Engineer: The target is chorismate mutase from the Terrabacteria group.

Target sequence: MPRADQRGTNHHTIGRTAVSTATSTASESTNPAGISPGDAAAELDNLREEIDTLDTQLIEMWNRRAELSKRIGQLRMASGGTRLVLDRERAIMSKFRTALGEDGSQVAMLLLRAGRGPL

Starting minibinder: MYRRFRRRFRRMVRRLARASLRTLARALDEFRDFRWEVMAEYVATGDEELKRLLDEMARVLKYGIAELRRRRRRRRRRRRRRR

The two are predicted to dock like this:
């Protein structure tokens, strides 16, 4: 009757047991490490893979946003609207600054630059 | 900060007024980058002088882009004469 409830969630089902056992009264001078070097290396590899996936997604979203912004700019030029550009850019700056602070202002400037078409 | 931005604004407007067709597009791109720097400071501070400067910059960009387009139409006419 084995159910995959705990194993299904973790899928790494092993490797953490030693950590819980090592938390008892072991002396600090004996250095009872909770994670072996091999387990730490594997975890680092997993985290790096997740970062690589996120980086790929960020690049894709960046390029898609830039393409849409360029198309919007082309349509705006054809229709002659200019006043809404300032309000739109202010809203974008405010959104990113509110969410990310000073770094958000820098990100917003880069996003606006990436989305401007050739003059 | 406003005084520094105002001095840079005046300098860049003079560059736009003096730009050749070869340099006008680059000068406008740099002016757009500068406007976003001013916008970031306005959002951060709420300084109404920066808001007025942004309104002036929008007008400069409008006229500068229109001038770039006009010069490019004349250039395209010269190219069609060669074909």
């Amino acid at each position: 009757m084995p159910r995959a409830d705990q194993r299904g969630t973790n899928h790494h089902t092993i490797g953490r047991t030693a950590v819980s056992t090592a938390t008892s009264t072991a002396s600090e001078s004996t250095n009872p490490a909770g994670i072996s070097p091999g387990d730490a290396a594997a975890e680092l590899d997993n985290l790096r893979e997740e970062i690589d996936t996120l980086d790929t997604q960020l690049i894709e979203m960046w390029n898609r946003r830039a393409e849409l912004s360029k198309r919007i700019g082309q349509l705006r030029m054809a229709s002659g609207g200019t006043r809404l550009v300032l309000d739109r850019e202010r809203a974008i700056m405010s959104k990113f600054r509110t969410a990310l602070g000073e770094d958000g202002s820098q990100v917003a400037m880069l996003l606006l630059r990436a989305g401007r078409g050739p003059l | 900060m406003y005084r520094r931005f105002r001095r840079r604004f005046r300098r860049m407007v003079r560059r736009l007024a003096r730009a050749s067709l070869r340099t006008l597009a680059r000068a406008l791109d740099e002016f757009r980058d500068f406007r976003w720097e001013v916008m970031a400071e306005y959002v951060a501070t709420g300084d109404e002088e920066l808001k007025r400067l942004l309104d002036e910059m929008a007008r400069v960009l409008k006229y500068g882009i229109a001038e770039l387009r006009r010069r490019r139409r004349r250039r395209r006419r010269r190219r069609r004469r060669r074909r």

All structures and binding outcomes here are computed predictions, not measurements.

The first mutant changes binder Arg32 to Phe and Ala44 to Glu, both in helix 2. Arg32 lies against target Arg116 and Leu119 and hydrogen-bonds to the Gly117 backbone, while Ala44 grazes target Arg97. Is the predicted effect on affinity positive, negative, or null?

Analyst: Null, so the starting design remains our reference. Phe32 still meets target Arg116 and Leu119, but the hydrogen bond goes, as do contacts from binder Leu28 and Asp29. Glu44 pairs with target Arg97 but sits near the like-charged Glu102. Gains and losses may cancel.

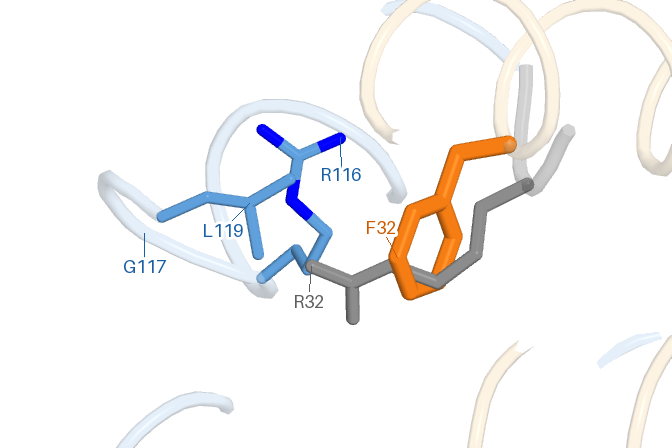
Binder Arg32 to Phe, with the old side chain gray, the new one orange, and target Arg116, Gly117 and Leu119 blue. These views use one predicted model apiece and draw its polar contacts as dashes; only those that persist from model to model count as bonds in the text.

Engineer: Binder Tyr42 rests on target Arg90, and Ala44 is just within reach of target Arg97. Is the interaction likely to be reinforced by Tyr42 to Lys with Ala44 to Asp?

Analyst: No, likely undermined, and severely. The mutant has no reliable predicted placement, so its contacts cannot be read. Repulsion between Lys42 and target Arg90 is plausible, but either replacement could be responsible.

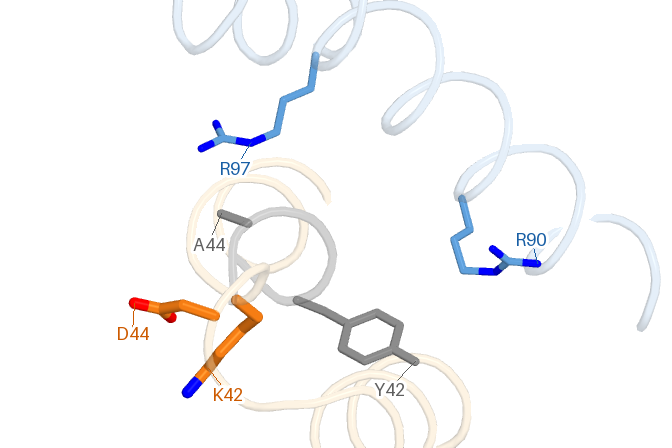
Binder Tyr42 to Lys and Ala44 to Asp, overlaid on the reference pose beside target Arg90 and Arg97.

Engineer: Estimate whether binder Arg32 to Tyr alone, at the position touching target Arg116, Gly117 and Leu119, improves, impairs, or maintains binding.

Analyst: Likely maintains. Like Phe, Tyr keeps the packing but gives up the bond to target Gly117 and the contacts from binder Leu28 and Asp29. Removing a positive charge beside target Arg116 may compensate.

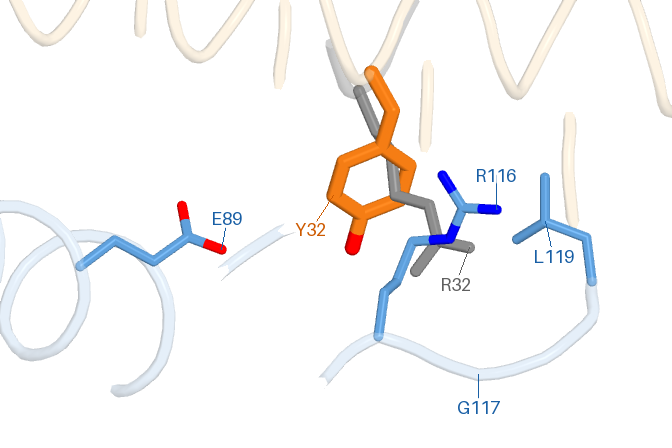
Binder Arg32 to Tyr near target Glu89, Arg116, Gly117 and Leu119.

Engineer: Binder Arg35, in helix 2, forms a salt bridge with target Glu89. Would the binder bind better or worse after Arg35 to Gln?

Analyst: Better, by prediction, and this mutant becomes the reference. Gln35 only skims target Leu86 and Glu89, and binder Trp36 loses contact with target Met93, so the contacts do not explain the gain. Perhaps less positive charge suits this arginine-rich surface.

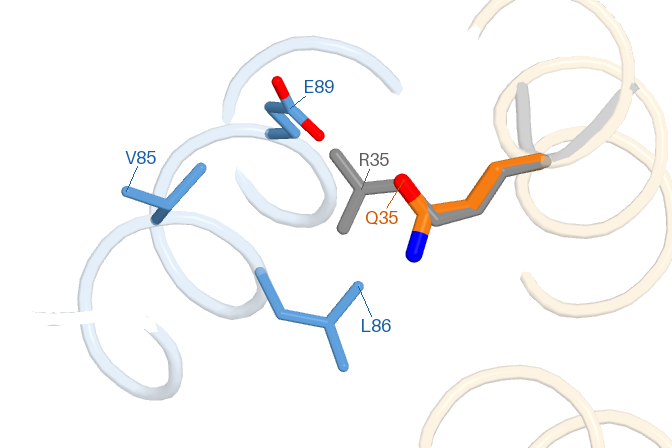
Binder Arg35 to Gln beside target Val85, Leu86 and Glu89.

Engineer: Binder Ala40, also in helix 2, sits against target Met93 and Met109. Is the effect of Ala40 to Leu on predicted affinity positive, negative, or null?

Analyst: Negative, so Ala stays. Leu keeps both methionine contacts and reaches target Ser105, but binder Val43 leaves target Met93 and Ser94, and binder Asp29 loses a salt bridge to target Arg116. The branched side chain may nudge the helix out of position.

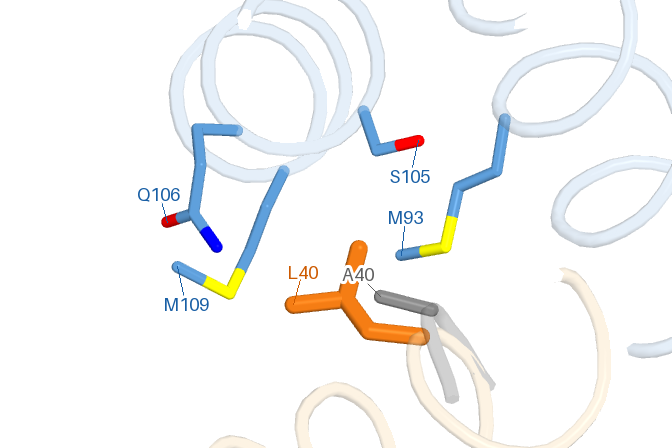
Binder Ala40 to Leu among target Met93, Ser105, Gln106 and Met109.

Engineer: In helix 3, binder Ile65 touches target Leu119. Is Ile65 to Arg likely to reinforce the interaction?

Analyst: No, it likely undermines it. Arg still reaches that leucine, but a charged side chain is probably a poorer partner for it than the nonpolar Ile, which we keep.

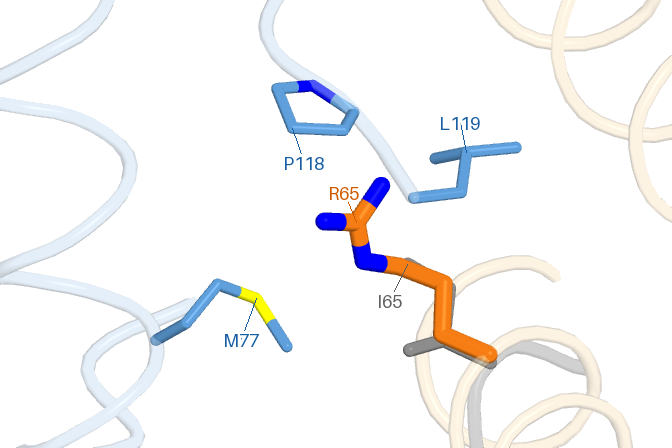
Binder Ile65 to Arg near target Met77, Pro118 and Leu119.

Engineer: Binder Arg32 lies against target Arg116, and Gln35 lightly brushes target Leu86 and Glu89. Estimate what Arg32 to Met with Gln35 to Phe does to binding.

Analyst: Likely impairs it. Met32 contacts target Arg116 and Leu119, and Phe35 meets target Leu86, but binder Leu28 and Ile65 both lose their hold on Leu119. The new packing may come at the expense of the old, though neither replacement can be singled out.

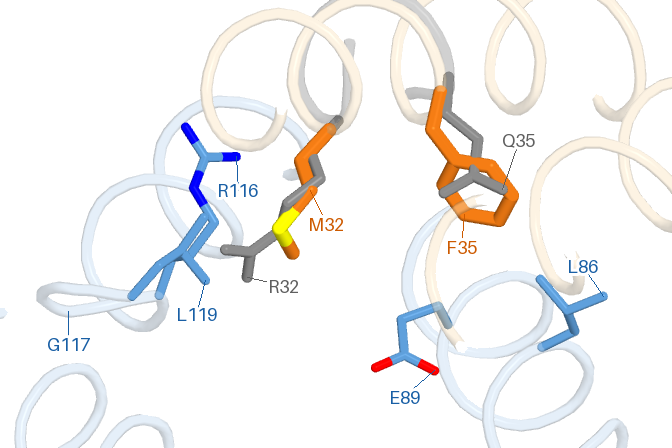
Binder Arg32 to Met and Gln35 to Phe, with target Leu86, Glu89, Arg116 and Leu119.

Engineer: Binder Trp36, in helix 2, hydrogen-bonds to target Glu89 and nestles against Met109, Leu112, Arg113 and Arg116. Binder Asp55, in helix 3, forms a salt bridge with target Arg83. Would binding be better or worse after Trp36 to Leu with Asp55 to Tyr?

Analyst: Better, as modelled, and both join Gln35 in the reference. Leu36 keeps the tryptophan's partners except Glu89, and Tyr55 lies against target Arg83 and Leu86, although binder Asp29 lets go of target Arg116. Leu may fit the site more easily, and Tyr may add useful nonpolar surface, but their contributions cannot be separated.

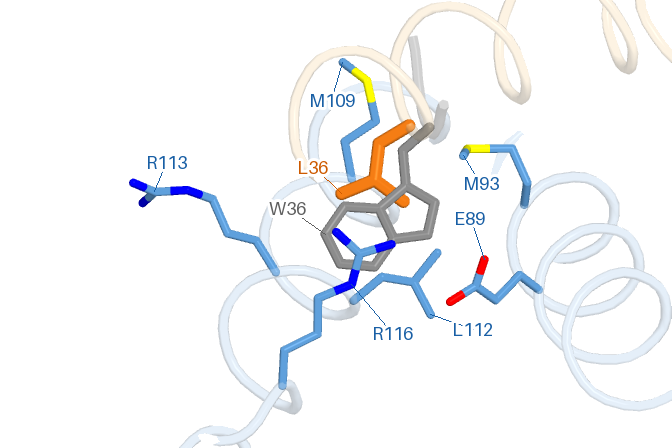
Binder Trp36 to Leu among target Glu89, Met93, Met109, Leu112, Arg113 and Arg116.

Engineer: Binder Asp29, in helix 2, now has only a glancing contact with target Leu119. Is the predicted effect of Asp29 to Glu positive, negative, or null?

Analyst: Null, so Asp stays. The longer Glu touches Leu119 and hydrogen-bonds to its backbone, but the cost of ordering a flexible side chain may offset that.

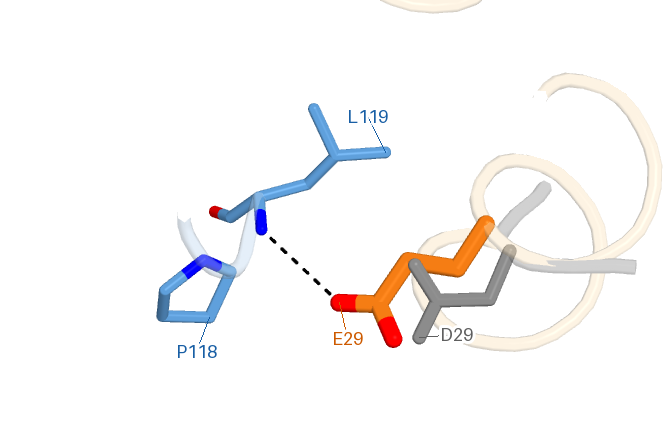
Binder Asp29 to Glu beside target Pro118 and Leu119.

Engineer: Back to binder Tyr42, which leans on target Arg90. Is the interaction likely to be reinforced by Tyr42 to Glu?

Analyst: Yes, likely reinforced, and Glu42 enters the reference. It forms a salt bridge with Arg90. Binder Asp33 and Ala44 also gain packing on target Arg113 and Arg97 respectively, while binder Leu68 leaves target Leu119. Charge pairing is the probable reason, consistent with the poor showing of the mutant containing Lys42.

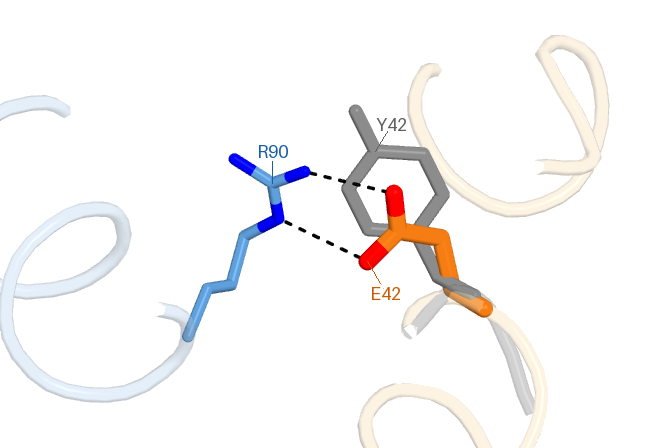
Binder Tyr42 to Glu beside target Arg90.

Engineer: Binder Leu54, in helix 3, scarcely reaches target Leu86 and Arg90. Estimate whether Leu54 to Met improves, impairs, or maintains binding.

Analyst: Likely maintains. Met settles against Arg90, but that contact seems to add little, and the reference is unchanged.

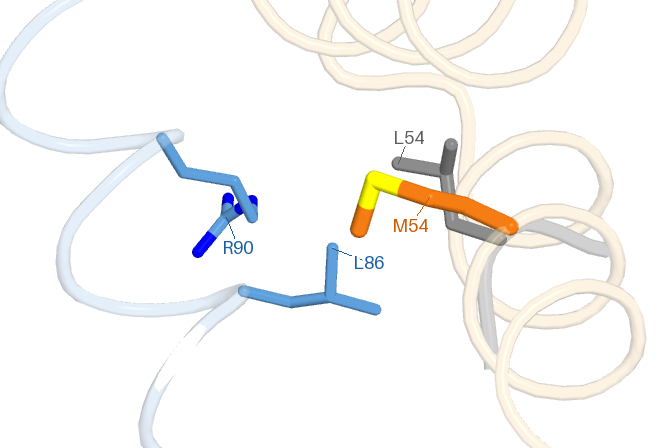
Binder Leu54 to Met near target Leu86 and Arg90.

Engineer: In helix 2, binder Ala25 grazes target Leu119, while Leu36 contacts target Met109, Leu112, Arg113 and Arg116. Would binding be better or worse after Ala25 to Arg with Leu36 to Val?

Analyst: Worse, the prediction suggests. Arg25 gains packing on target Leu119, but Val36 retains only target Met109 and Leu112. Val may be too short to span the site, although Arg25 could also carry a cost.

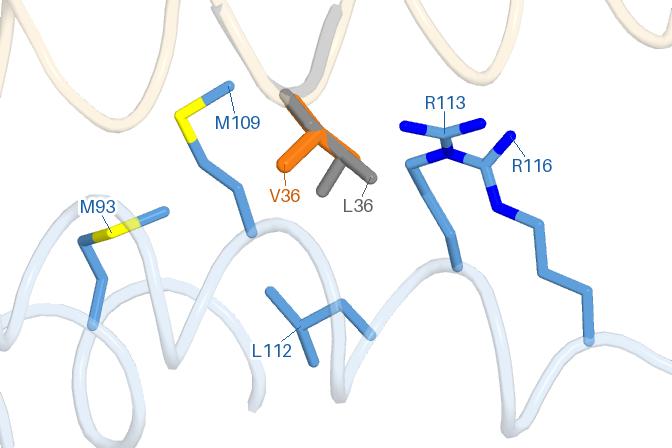
Binder Leu36 to Val among target Met93, Met109, Leu112, Arg113 and Arg116.

Engineer: In helix 3, binder Lys51 touches the like-charged target Arg90, and binder Arg72 hydrogen-bonds to the backbone of target Leu119. Is the effect of Lys51 to Arg with Arg72 to Met positive, negative, or null?

Analyst: Predicted to be null, so neither is kept. Arg51 preserves both the contact and the charge mismatch, and Met72 has no lasting partner. The lost hydrogen bond seems dispensable, unless Arg51 masks its loss.

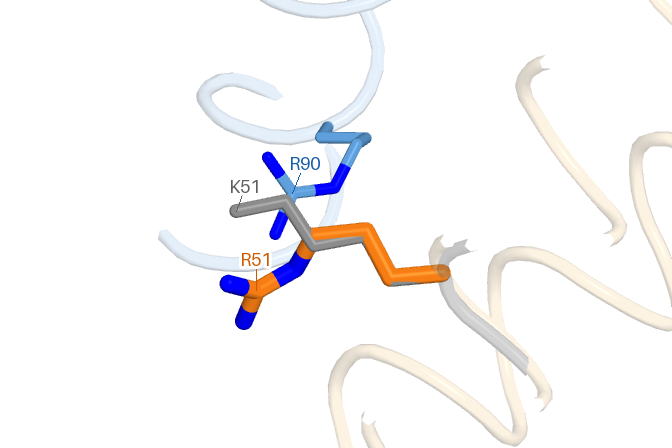
Binder Lys51 to Arg beside target Arg90.

Engineer: Binder Lys62, in helix 3, makes faint contact with target Thr82. Is Lys62 to Glu likely to reinforce the interaction?

Analyst: No, it likely leaves it as is. Glu hydrogen-bonds to Thr82, but a bond to this loop residue may do little more than replace one to water.

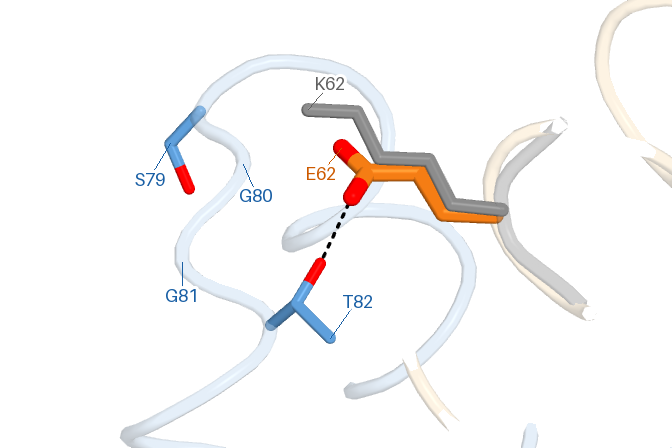
Binder Lys62 to Glu near target Ser79, Gly80, Gly81 and Thr82.

Engineer: Binder Ala40 still sits against target Met93 and Met109. Estimate whether Ala40 to Met improves, impairs, or maintains binding.

Analyst: Likely maintains, so Ala stays. Met adds contacts with target Ser105 and Gln106, while binder Ala44 loses target Arg97. An unbranched, flexible chain may fit where Leu struggles, though the two mutants come from different references.

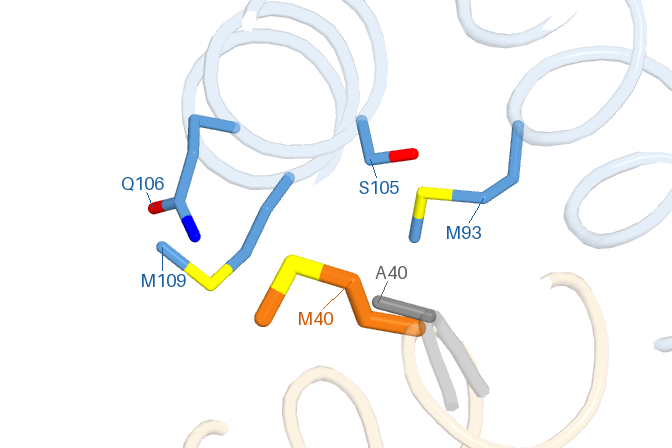
Binder Ala40 to Met among target Met93, Ser105, Gln106 and Met109.

Engineer: Binder Asp33, in helix 2, lies against target Arg113 and forms a salt bridge with it. Would the binder bind better or worse after Asp33 to Ile?

Analyst: Far worse, by prediction. No dependable bound arrangement emerges, so there are no new contacts to describe. Ile cannot pair with the arginine's charge, which suggests that Asp33 is an important anchor.

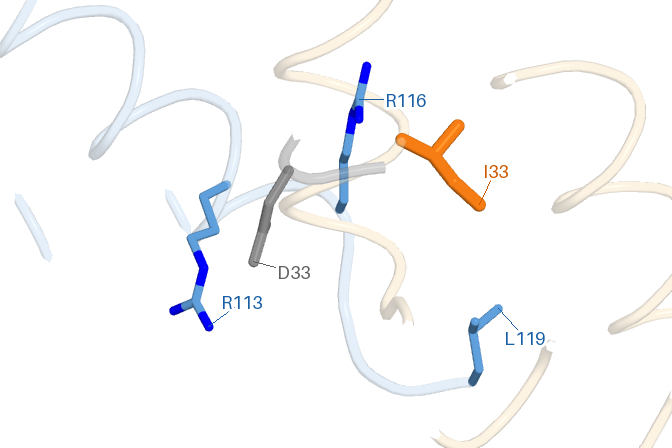
Binder Asp33 to Ile, overlaid on the reference pose beside target Arg113, Arg116 and Leu119.

Engineer: Binder Val43, in helix 2, rests on target Met93 and Ser94. Is the effect of Val43 to Leu on predicted affinity positive, negative, or null?

Analyst: Null, so Val stays. Leu keeps both partners, and shifts elsewhere may balance out. For example, target Arg116 gains a salt bridge with binder Asp33 but loses a hydrogen bond with binder Gln35.

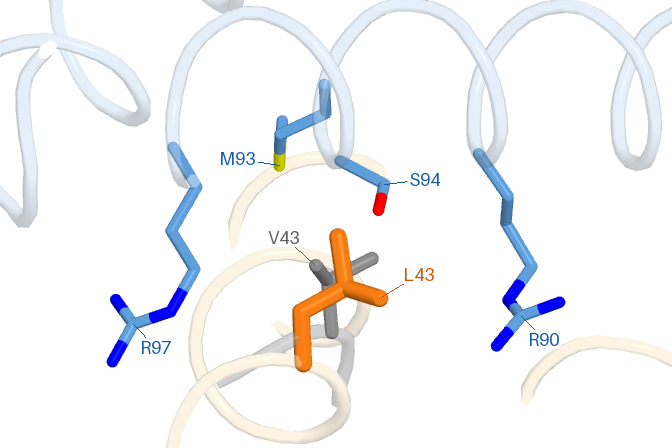
Binder Val43 to Leu near target Arg90, Met93, Ser94 and Arg97.

Engineer: Which design is best overall?

Analyst: The one carrying Arg35 to Gln, Trp36 to Leu, Tyr42 to Glu and Asp55 to Tyr. It is predicted to bind far better than the start, with a confidently modelled interface.

Final sequence: MYRRFRRRFRRMVRRLARASLRTLARALDEFRDFQLEVMAEEVATGDEELKRLLYEMARVLKYGIAELRRRRRRRRRRRRRRR

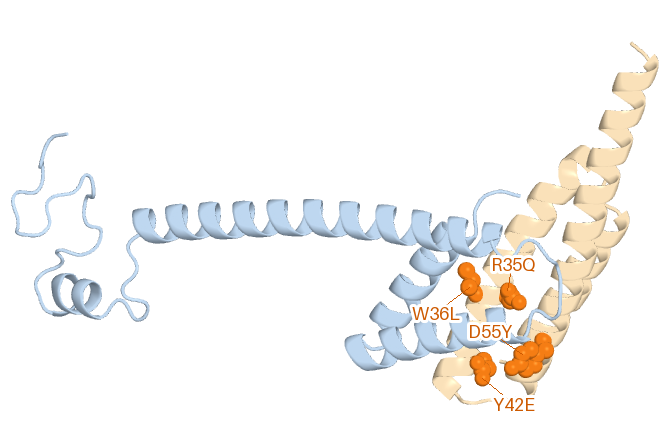
The final complex, with the target pale blue, the binder pale orange, and side chains that differ from the start as orange spheres.

Engineer: What does this target want from a binder?

Analyst: The predictions favor a helix 2 that offers acids to the target's arginines and nonpolar side chains to the surface between them. Binder Asp33 pairs with target Arg113, and Glu42 with target Arg90. Binder Leu36, Met39, Ala40 and Val43 cover the patch around target Met93, Met109 and Leu112, and Gln is preferred to Arg at binder position 35, where it ends up hydrogen-bonded to target Arg116.

Binder Leu28, Arg32 and Ile65 surround target Leu119, with aromatic rings tolerated at 32. From helix 3, binder Tyr55 covers target Arg83 and Leu86 and hydrogen-bonds to Asp87, though its benefit is seen only together with Leu36.

On the binder, the predictions argue against trading the acid at 33 for Ile, or placing Leu at 40 or Arg at 65. Paired replacements also cast doubt on Lys42 with Asp44, Met32 with Phe35, and Arg25 with Val36. An extra contact often leaves predicted binding unchanged, so weigh each one against what it disturbs elsewhere.